A tyrosine near the end of the target's chain marks this site, offering both an aromatic face and a hydroxyl on a largely helical surface rich in acidic residues. The target is a peptidase from Nocardioidaceae, and the binder is a nanobody. Every structure and binding effect here is computed; nothing has been measured.

Target: MRGPAVLPAVPGRPELPTGRERFDDLALGIVTEIDSRWQDRLGLVEYAVEDTPQIPDDWTSGTVPLSSLVRGSGATPTRLVLFRRPIEHRCETRTDLEAMVLTIVVEQVAELLGIEAEDVDPRYDTGD

Starting binder: QLQLQESGPGLVKPSETLSLTCTVSGGSVSIGLKAWGWIRQPPGKGLEWIGHILHGRIPHYEPSLENRVTISVDTSKNQFSLKLSSVTAADTAVYYCARVRLATGTFHRGQGTLVTVSS

This is the structural model for those sequences.
Amino acid sequence: MRGPAVLPAVPGRPELPTGRERFDDLALGIVTEIDSRWQDRLGLVEYAVEDTPQIPDDWTSGTVPLSSLVRGSGATPTRLVLFRRPIEHRCETRTDLEAMVLTIVVEQVAELLGIEAEDVDPRYDTGD
Amino acid sequence: QLQLQESGPGLVKPSETLSLTCTVSGGSVSIGLKAWGWIRQPPGKGLEWIGHILHGRIPHYEPSLENRVTISVDTSKNQFSLKLSSVTAADTAVYYCARVRLATGTFHRGQGTLVTVSS
Repeated sequence: MRGPAVLPAVPGRPELPTGRERFDDLALGIVTEIDSRWQDRLGLVEYAVEDTPQIPDDWTSGTVPLSSLVRGSGATPTRLVLFRRPIEHRCETRTDLEAMVLTIVVEQVAELLGIEAEDVDPRYDTGD
Repeated sequence: QLQLQESGPGLVKPSETLSLTCTVSGGSVSIGLKAWGWIRQPPGKGLEWIGHILHGRIPHYEPSLENRVTISVDTSKNQFSLKLSSVTAADTAVYYCARVRLATGTFHRGQGTLVTVSS
């Protein structure tokens, strides 16, 4: 069941996006941009958003994980998951959220490629 | 080469403020998407994340410490700092500054500095 109902849309007008939909759209934009730059080297990567994390067996911190990365093999794609609720809890503005998601994606892509994060996306060094 | 060095008093009296500075070379604390933070290790315990600052401006703190902790940046000196107020003996620990990788929860940390809270 969805959250509280919004007033019925006028015919031909789209429904207002939910908070989950806004996060998904933001994340899709960022992952698409970074993936397209590196697609020749990344191979197939599945990007997903989940609301809450499962704690990875190898998680060594007392903090809540913000993402997970499971490397693929053979026909199984690599899977990168962003955890929406922990990420949103750390952000007050859309600008904060964009920076957080970009940071996570760049760091995970850097891990996959075996290169420095600033080489994945120069915004990692410059902020813009 | 990224290098981080902690500095500050090693002894703090109860109820006072613990104040540490991290000097960074080989990277900017204020420009970019890196997170800069503080972790600590109390005697006989594991590492505890205290907090970090993202993009030189977005602080995030461990909820149990949030009321007592401030992390800030001095761009002119390429430093970031920790202030932890109202300390007790429970705050005795080795304190590390670190570059924090948000995606993996891992740290590139300094050598650490022992801070003892004692009368």

That tyrosine is the target's Y124. Mutations always refer to the binder, numbered sequentially rather than by an antibody scheme. Each step modifies the current lead, initially the starting binder, and only improvements carry forward.

## Step 1

Problem: Is L54->K + A103->V neutral for binding?

Solution: No, it is predicted to be very detrimental. Originally, L54 in CDR2 rests on target M100, and A103 in CDR3 fits against target I104 and Q108. The variant cannot be placed reliably, so we cannot separate added charge from added bulk.

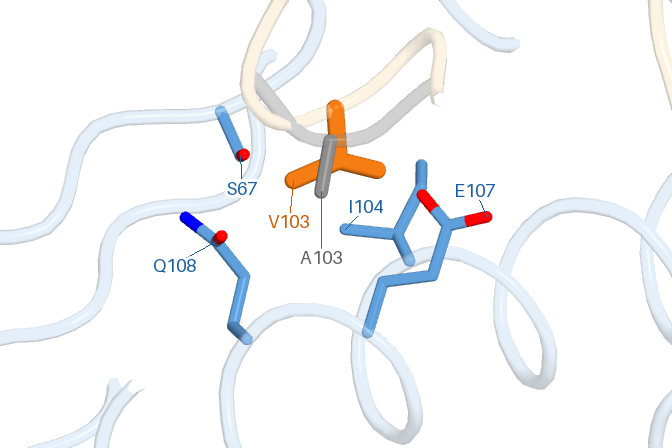
A103->V beside target S67, I104, E107 and Q108, with the old side chain gray, the new one orange and target residues blue. Only one of the repeated predictions is pictured each time, with dashes for its possible hydrogen bonds; the text counts only contacts that most of the models share.

## Step 2

Problem: What does L33->H do to binding?

Solution: It greatly weakens predicted binding. In CDR1, L33 nestles against target L102, R123 and Y124, sharing a backbone hydrogen bond with the tyrosine. Histidine may be too polar here, but it yields no dependable pose to inspect.

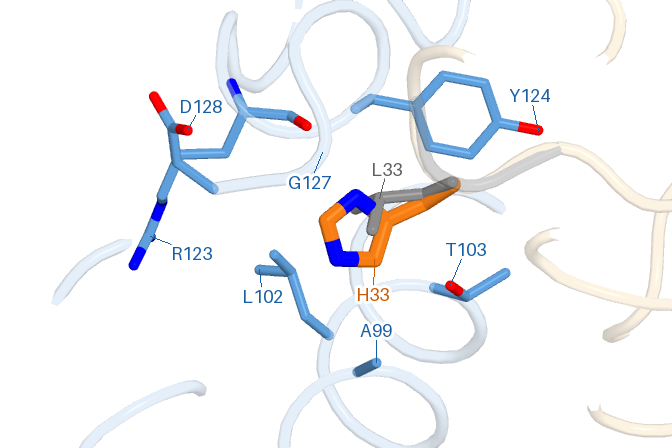
L33->H beside target L102, R123 and Y124.

## Step 3

Problem: Would ordering I58->Q + L102->R give us a better binder?

Solution: No, a much worse one is predicted. Binder I58 lies against target D96, and binder L102 against target T103. Both become polar, perhaps spoiling that packing, although the variant's placement is uncertain.

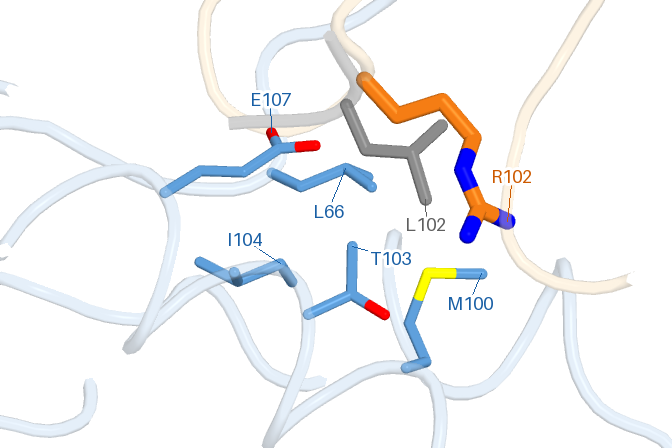
L102->R beside target M100, T103 and E107.

## Step 4

Problem: Does G105->K cost us any binding?

Solution: Yes, predicted binding drops. This CDR3 glycine has no stable target contact, and lysine only grazes target T63, V64 and P65. The contacts do not explain the loss.

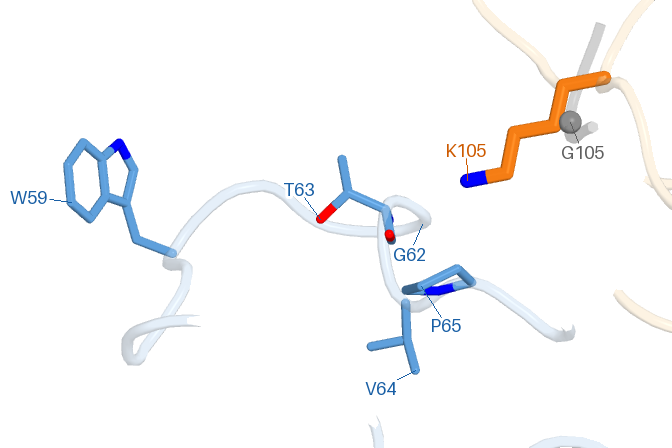
G105->K beside target T63, V64 and P65.

## Step 5

Problem: Is H60->D a neutral change?

Solution: No, it is predicted to be beneficial. In CDR2, H60 leans on target R90 and hydrogen-bonds to its backbone. Aspartate keeps the packing and trades that bond for a salt bridge, suggesting that this arginine prefers an opposite charge. D60 joins the current lead.

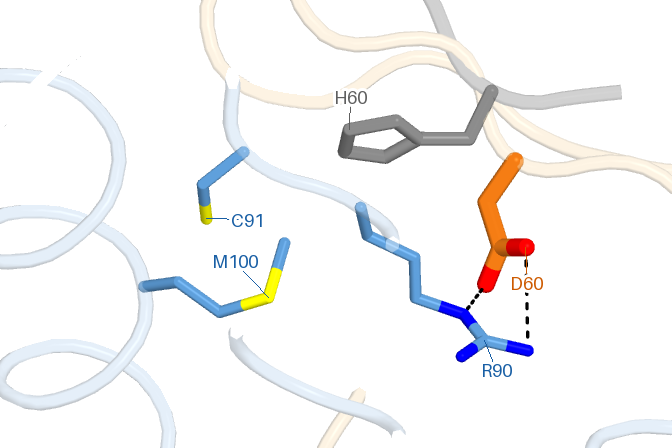
H60->D beside target R90, C91 and M100.

## Step 6

Problem: What does I31->L + G32->Y do to binding?

Solution: It sharply weakens modelled binding. Position 31 gives up packing against target T126, while the new tyrosine meets target R123. Binder S30 gains hydrogen bonds, but L33 loses its backbone bond to target Y124, suggesting an unfavorable rearrangement of CDR1.

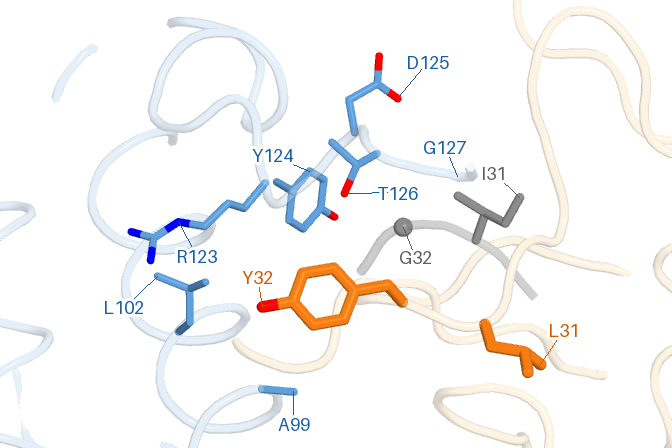
I31->L + G32->Y beside target R123, Y124 and T126.

## Step 7

Problem: Would L33->Q give us a better binder than we have now?

Solution: No, a far worse one is expected. Glutamine keeps the backbone bond to target Y124 and hydrogen-bonds to target T103, but stops packing against target R123. The new bond may not repay the cost of burying an amide.

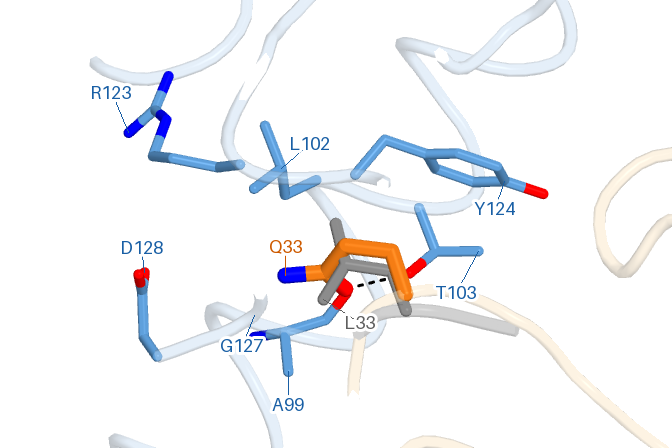
L33->Q beside target T103, R123 and Y124.

## Step 8

Problem: Does L54->W + L102->N cost us anything?

Solution: Yes, much predicted binding is lost. Asparagine keeps leucine's contacts, while tryptophan reaches beyond target M100 to L66 and R90. The binder shifts, and its L33 loses the backbone bond to target Y124. Tryptophan's bulk could be responsible, but neither mutation is tested alone.

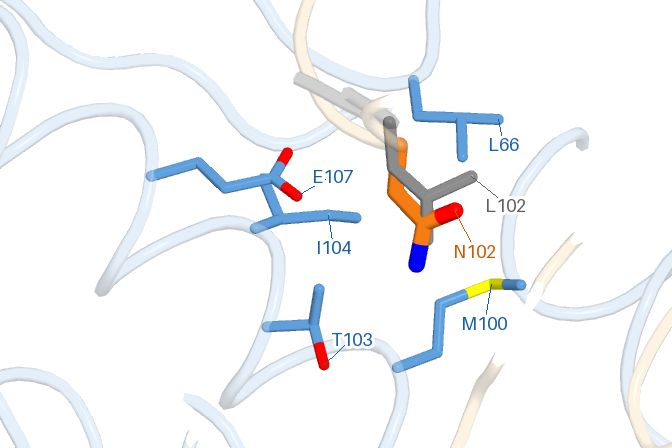
L102->N beside target M100, T103 and E107.

## Step 9

Problem: Is T104->S neutral as far as binding goes?

Solution: Yes, it is predicted to be neutral. Threonine skims target Q108 and E111, and serine skims target W59, so this CDR3 position appears peripheral. We keep threonine.

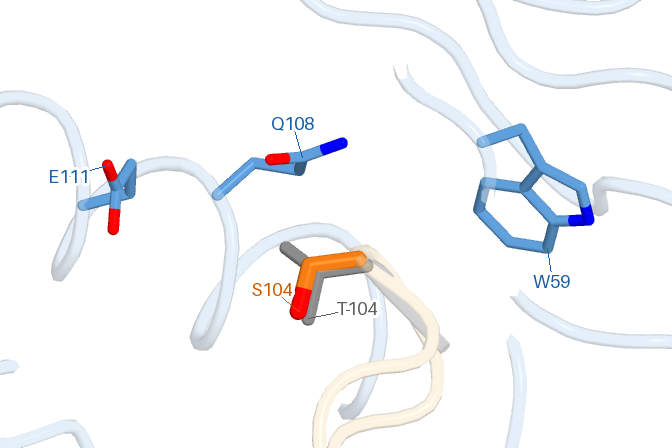
T104->S beside target W59, Q108 and E111.

## Step 10

Problem: What does L33->I do to binding?

Solution: It greatly weakens computed binding. Isoleucine still lies against target L102, T103 and Y124 and gains a backbone bond to T103, but loses the one to Y124 and the packing against R123. Branching nearer the backbone may seat the loop differently, despite similar hydrophobicity.

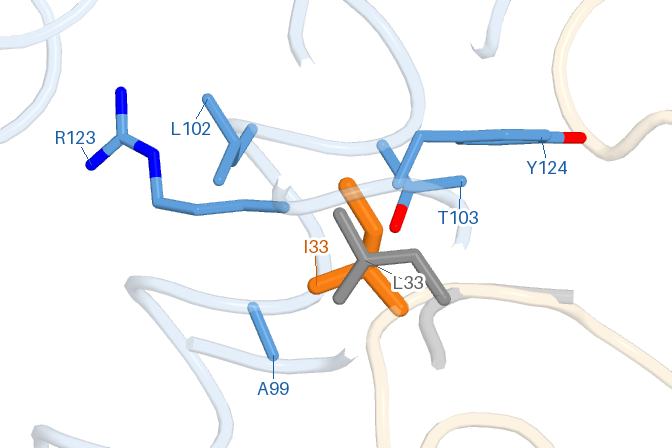
L33->I beside target L102, T103 and Y124.

## Step 11

Problem: Would ordering V100->K + R101->N give us a better binder?

Solution: No, the prediction is far worse. In CDR3, V100 brushes target E107, while R101 rests against it and forms a salt bridge with target E116. Without a trustworthy pose for the variant, the cause stays open.

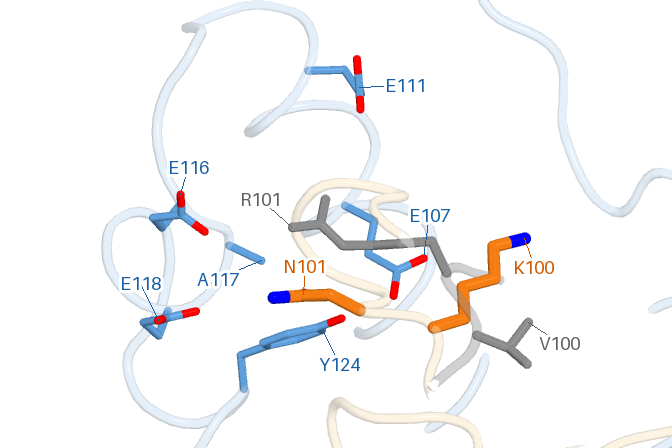
V100->K + R101->N, laid onto the earlier pose, beside target E107 and E116.

## Step 12

Problem: Does P59->T + R101->Y cost us any binding?

Solution: No, it gains predicted binding. Position 59 makes no lasting target contact before or after. Tyrosine keeps arginine's packing against target E107 but drops the bridge to E116. Meanwhile, binder K34 and R99 gain salt bridges to target E118, and R99 hydrogen-bonds to target Y124, so the benefit may be indirect. Both mutations enter the current lead.

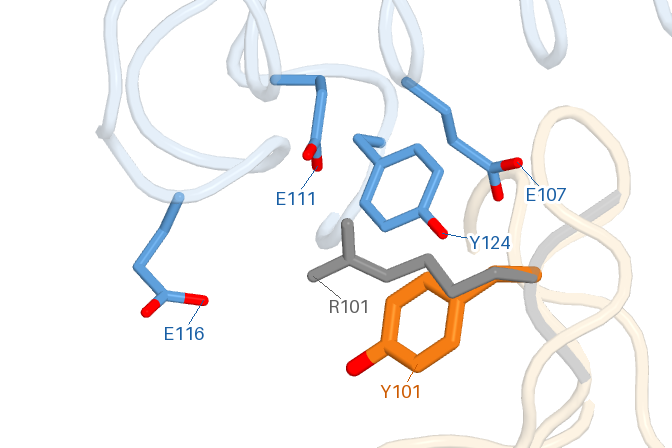
R101->Y beside target E107, E116 and Y124.

## Step 13

Problem: Is L54->F a neutral change?

Solution: No, it is modelled as beneficial. Leucine meets only target M100, whereas phenylalanine also covers A99 and T103. The flat ring plausibly buries more of this helix face. F54 joins the current lead.

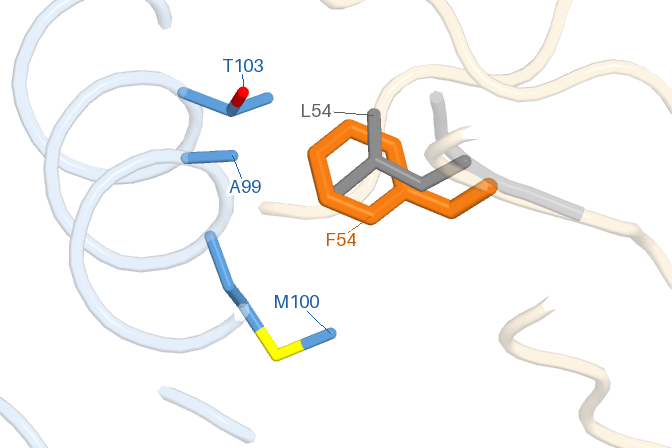
L54->F beside target A99, M100 and T103.

## Step 14

Problem: What does L33->G + L102->I do to binding?

Solution: Nothing notable; predicted binding holds steady. Glycine sheds leucine's packing yet retains the backbone bond to target Y124. Isoleucine extends its position's contacts from target M100 and T103 to L66 and I104. A gain may offset a loss, but we cannot tell, and neither mutation is kept.

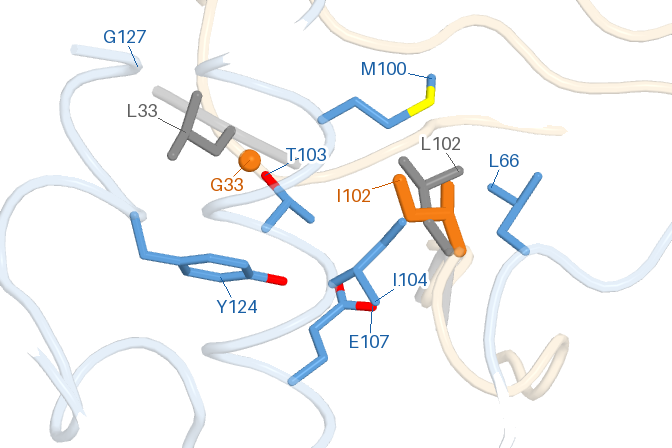
L33->G + L102->I beside target L66, I104 and Y124.

## Step 15

Problem: Would L33->V + F54->L give us a better binder?

Solution: No, a worse one is predicted. Valine preserves the backbone bonds but no longer reaches target R123 or G127. Position 54 retreats to target M100 alone, undoing step 13, which probably accounts for some of the loss.

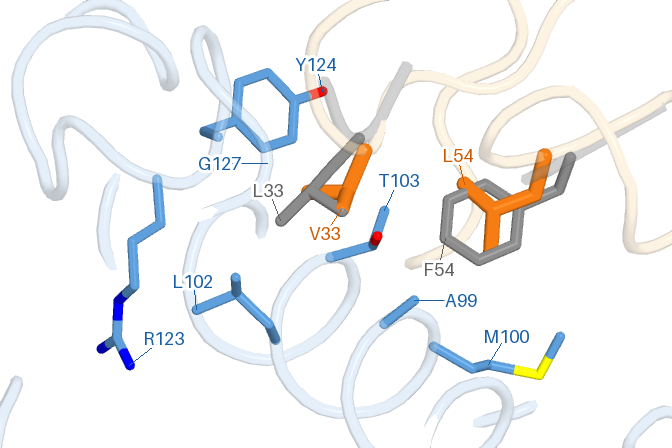
L33->V + F54->L beside target M100, R123 and Y124.

## Step 16

Problem: Does R99->Y cost us anything?

Solution: Yes, computed binding falls. This CDR3 arginine pairs with target E118 and hydrogen-bonds to target Y124; tyrosine finds no steady partner. Binder K34 also loses its bridge to E118, suggesting that these charged contacts support one another.

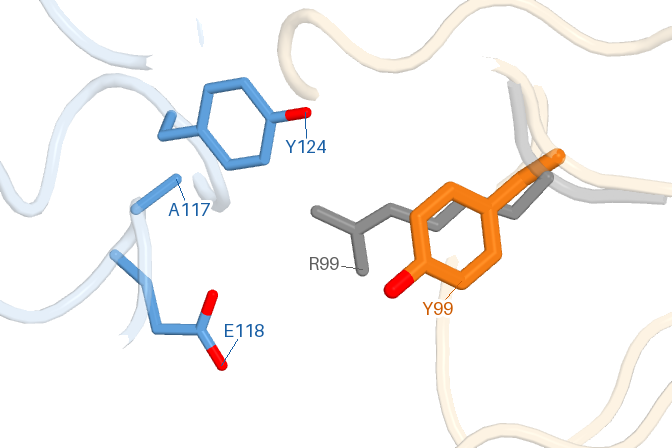
R99->Y beside target E118 and Y124.

## Step 17

Problem: Is I31->P + L102->D neutral for binding?

Solution: No, it is predicted to be highly detrimental. Proline only brushes target T126, where isoleucine packs. Aspartate gains a salt bridge to target R90 but abandons leucine's packing against target M100 and T103. The new charge pair apparently cannot cover the combined losses.

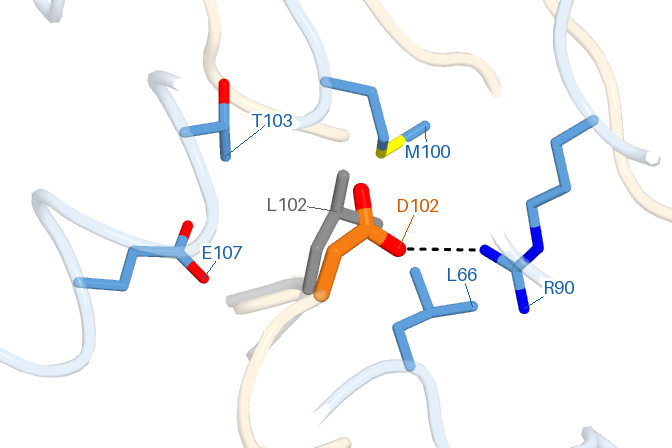
L102->D beside target R90, M100 and T103.

## Step 18

Problem: What does H55->W do to binding?

Solution: Predicted binding holds steady. In CDR2, either ring lies against target T95 and A99, so the extra size finds no new partner, while binder L33 loses its packing against target R123. Histidine stays.

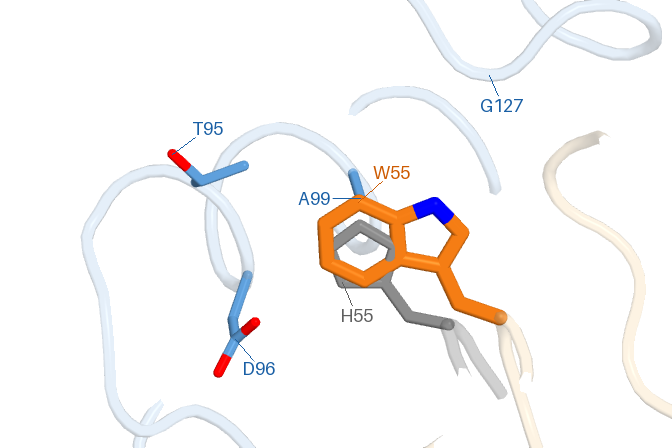
H55->W beside target T95 and A99.

## What the target wants

The best design carries P59->T + H60->D + R101->Y + L54->F. It is predicted to bind far better than the start, with a confidently modelled interface.

Final binder: QLQLQESGPGLVKPSETLSLTCTVSGGSVSIGLKAWGWIRQPPGKGLEWIGHIFHGRITDYEPSLENRVTISVDTSKNQFSLKLSSVTAADTAVYYCARVYLATGTFHRGQGTLVTVSS

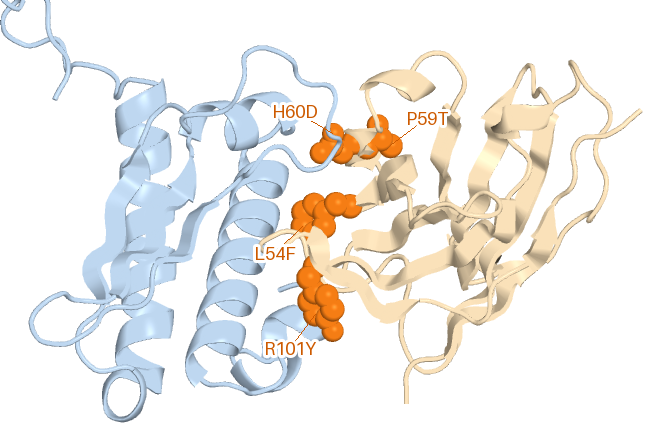
The final complex, with the target pale blue, the binder pale orange and the changed side chains as orange spheres.

The predictions favor matched charges: binder D60 facing target R90, binder R57 facing target D96, and binder K34 and R99 facing target E118. Along the target helix bearing M100 and T103, they favor binder phenylalanine at 54 and leucine, or perhaps isoleucine, at 102. Binder A103 holds target E107 through its backbone, and Y101, favored together with T59, lies against the same glutamate.

Beside target Y124, they favor leucine at binder position 33 with its backbone bond intact; glycine is tolerated in the one pairing tried. They argue against histidine, glutamine or isoleucine there, tyrosine at 99 and lysine at 105. Polar replacements at binder position 102 and changes at 31 also look risky, though that evidence comes only from paired mutations.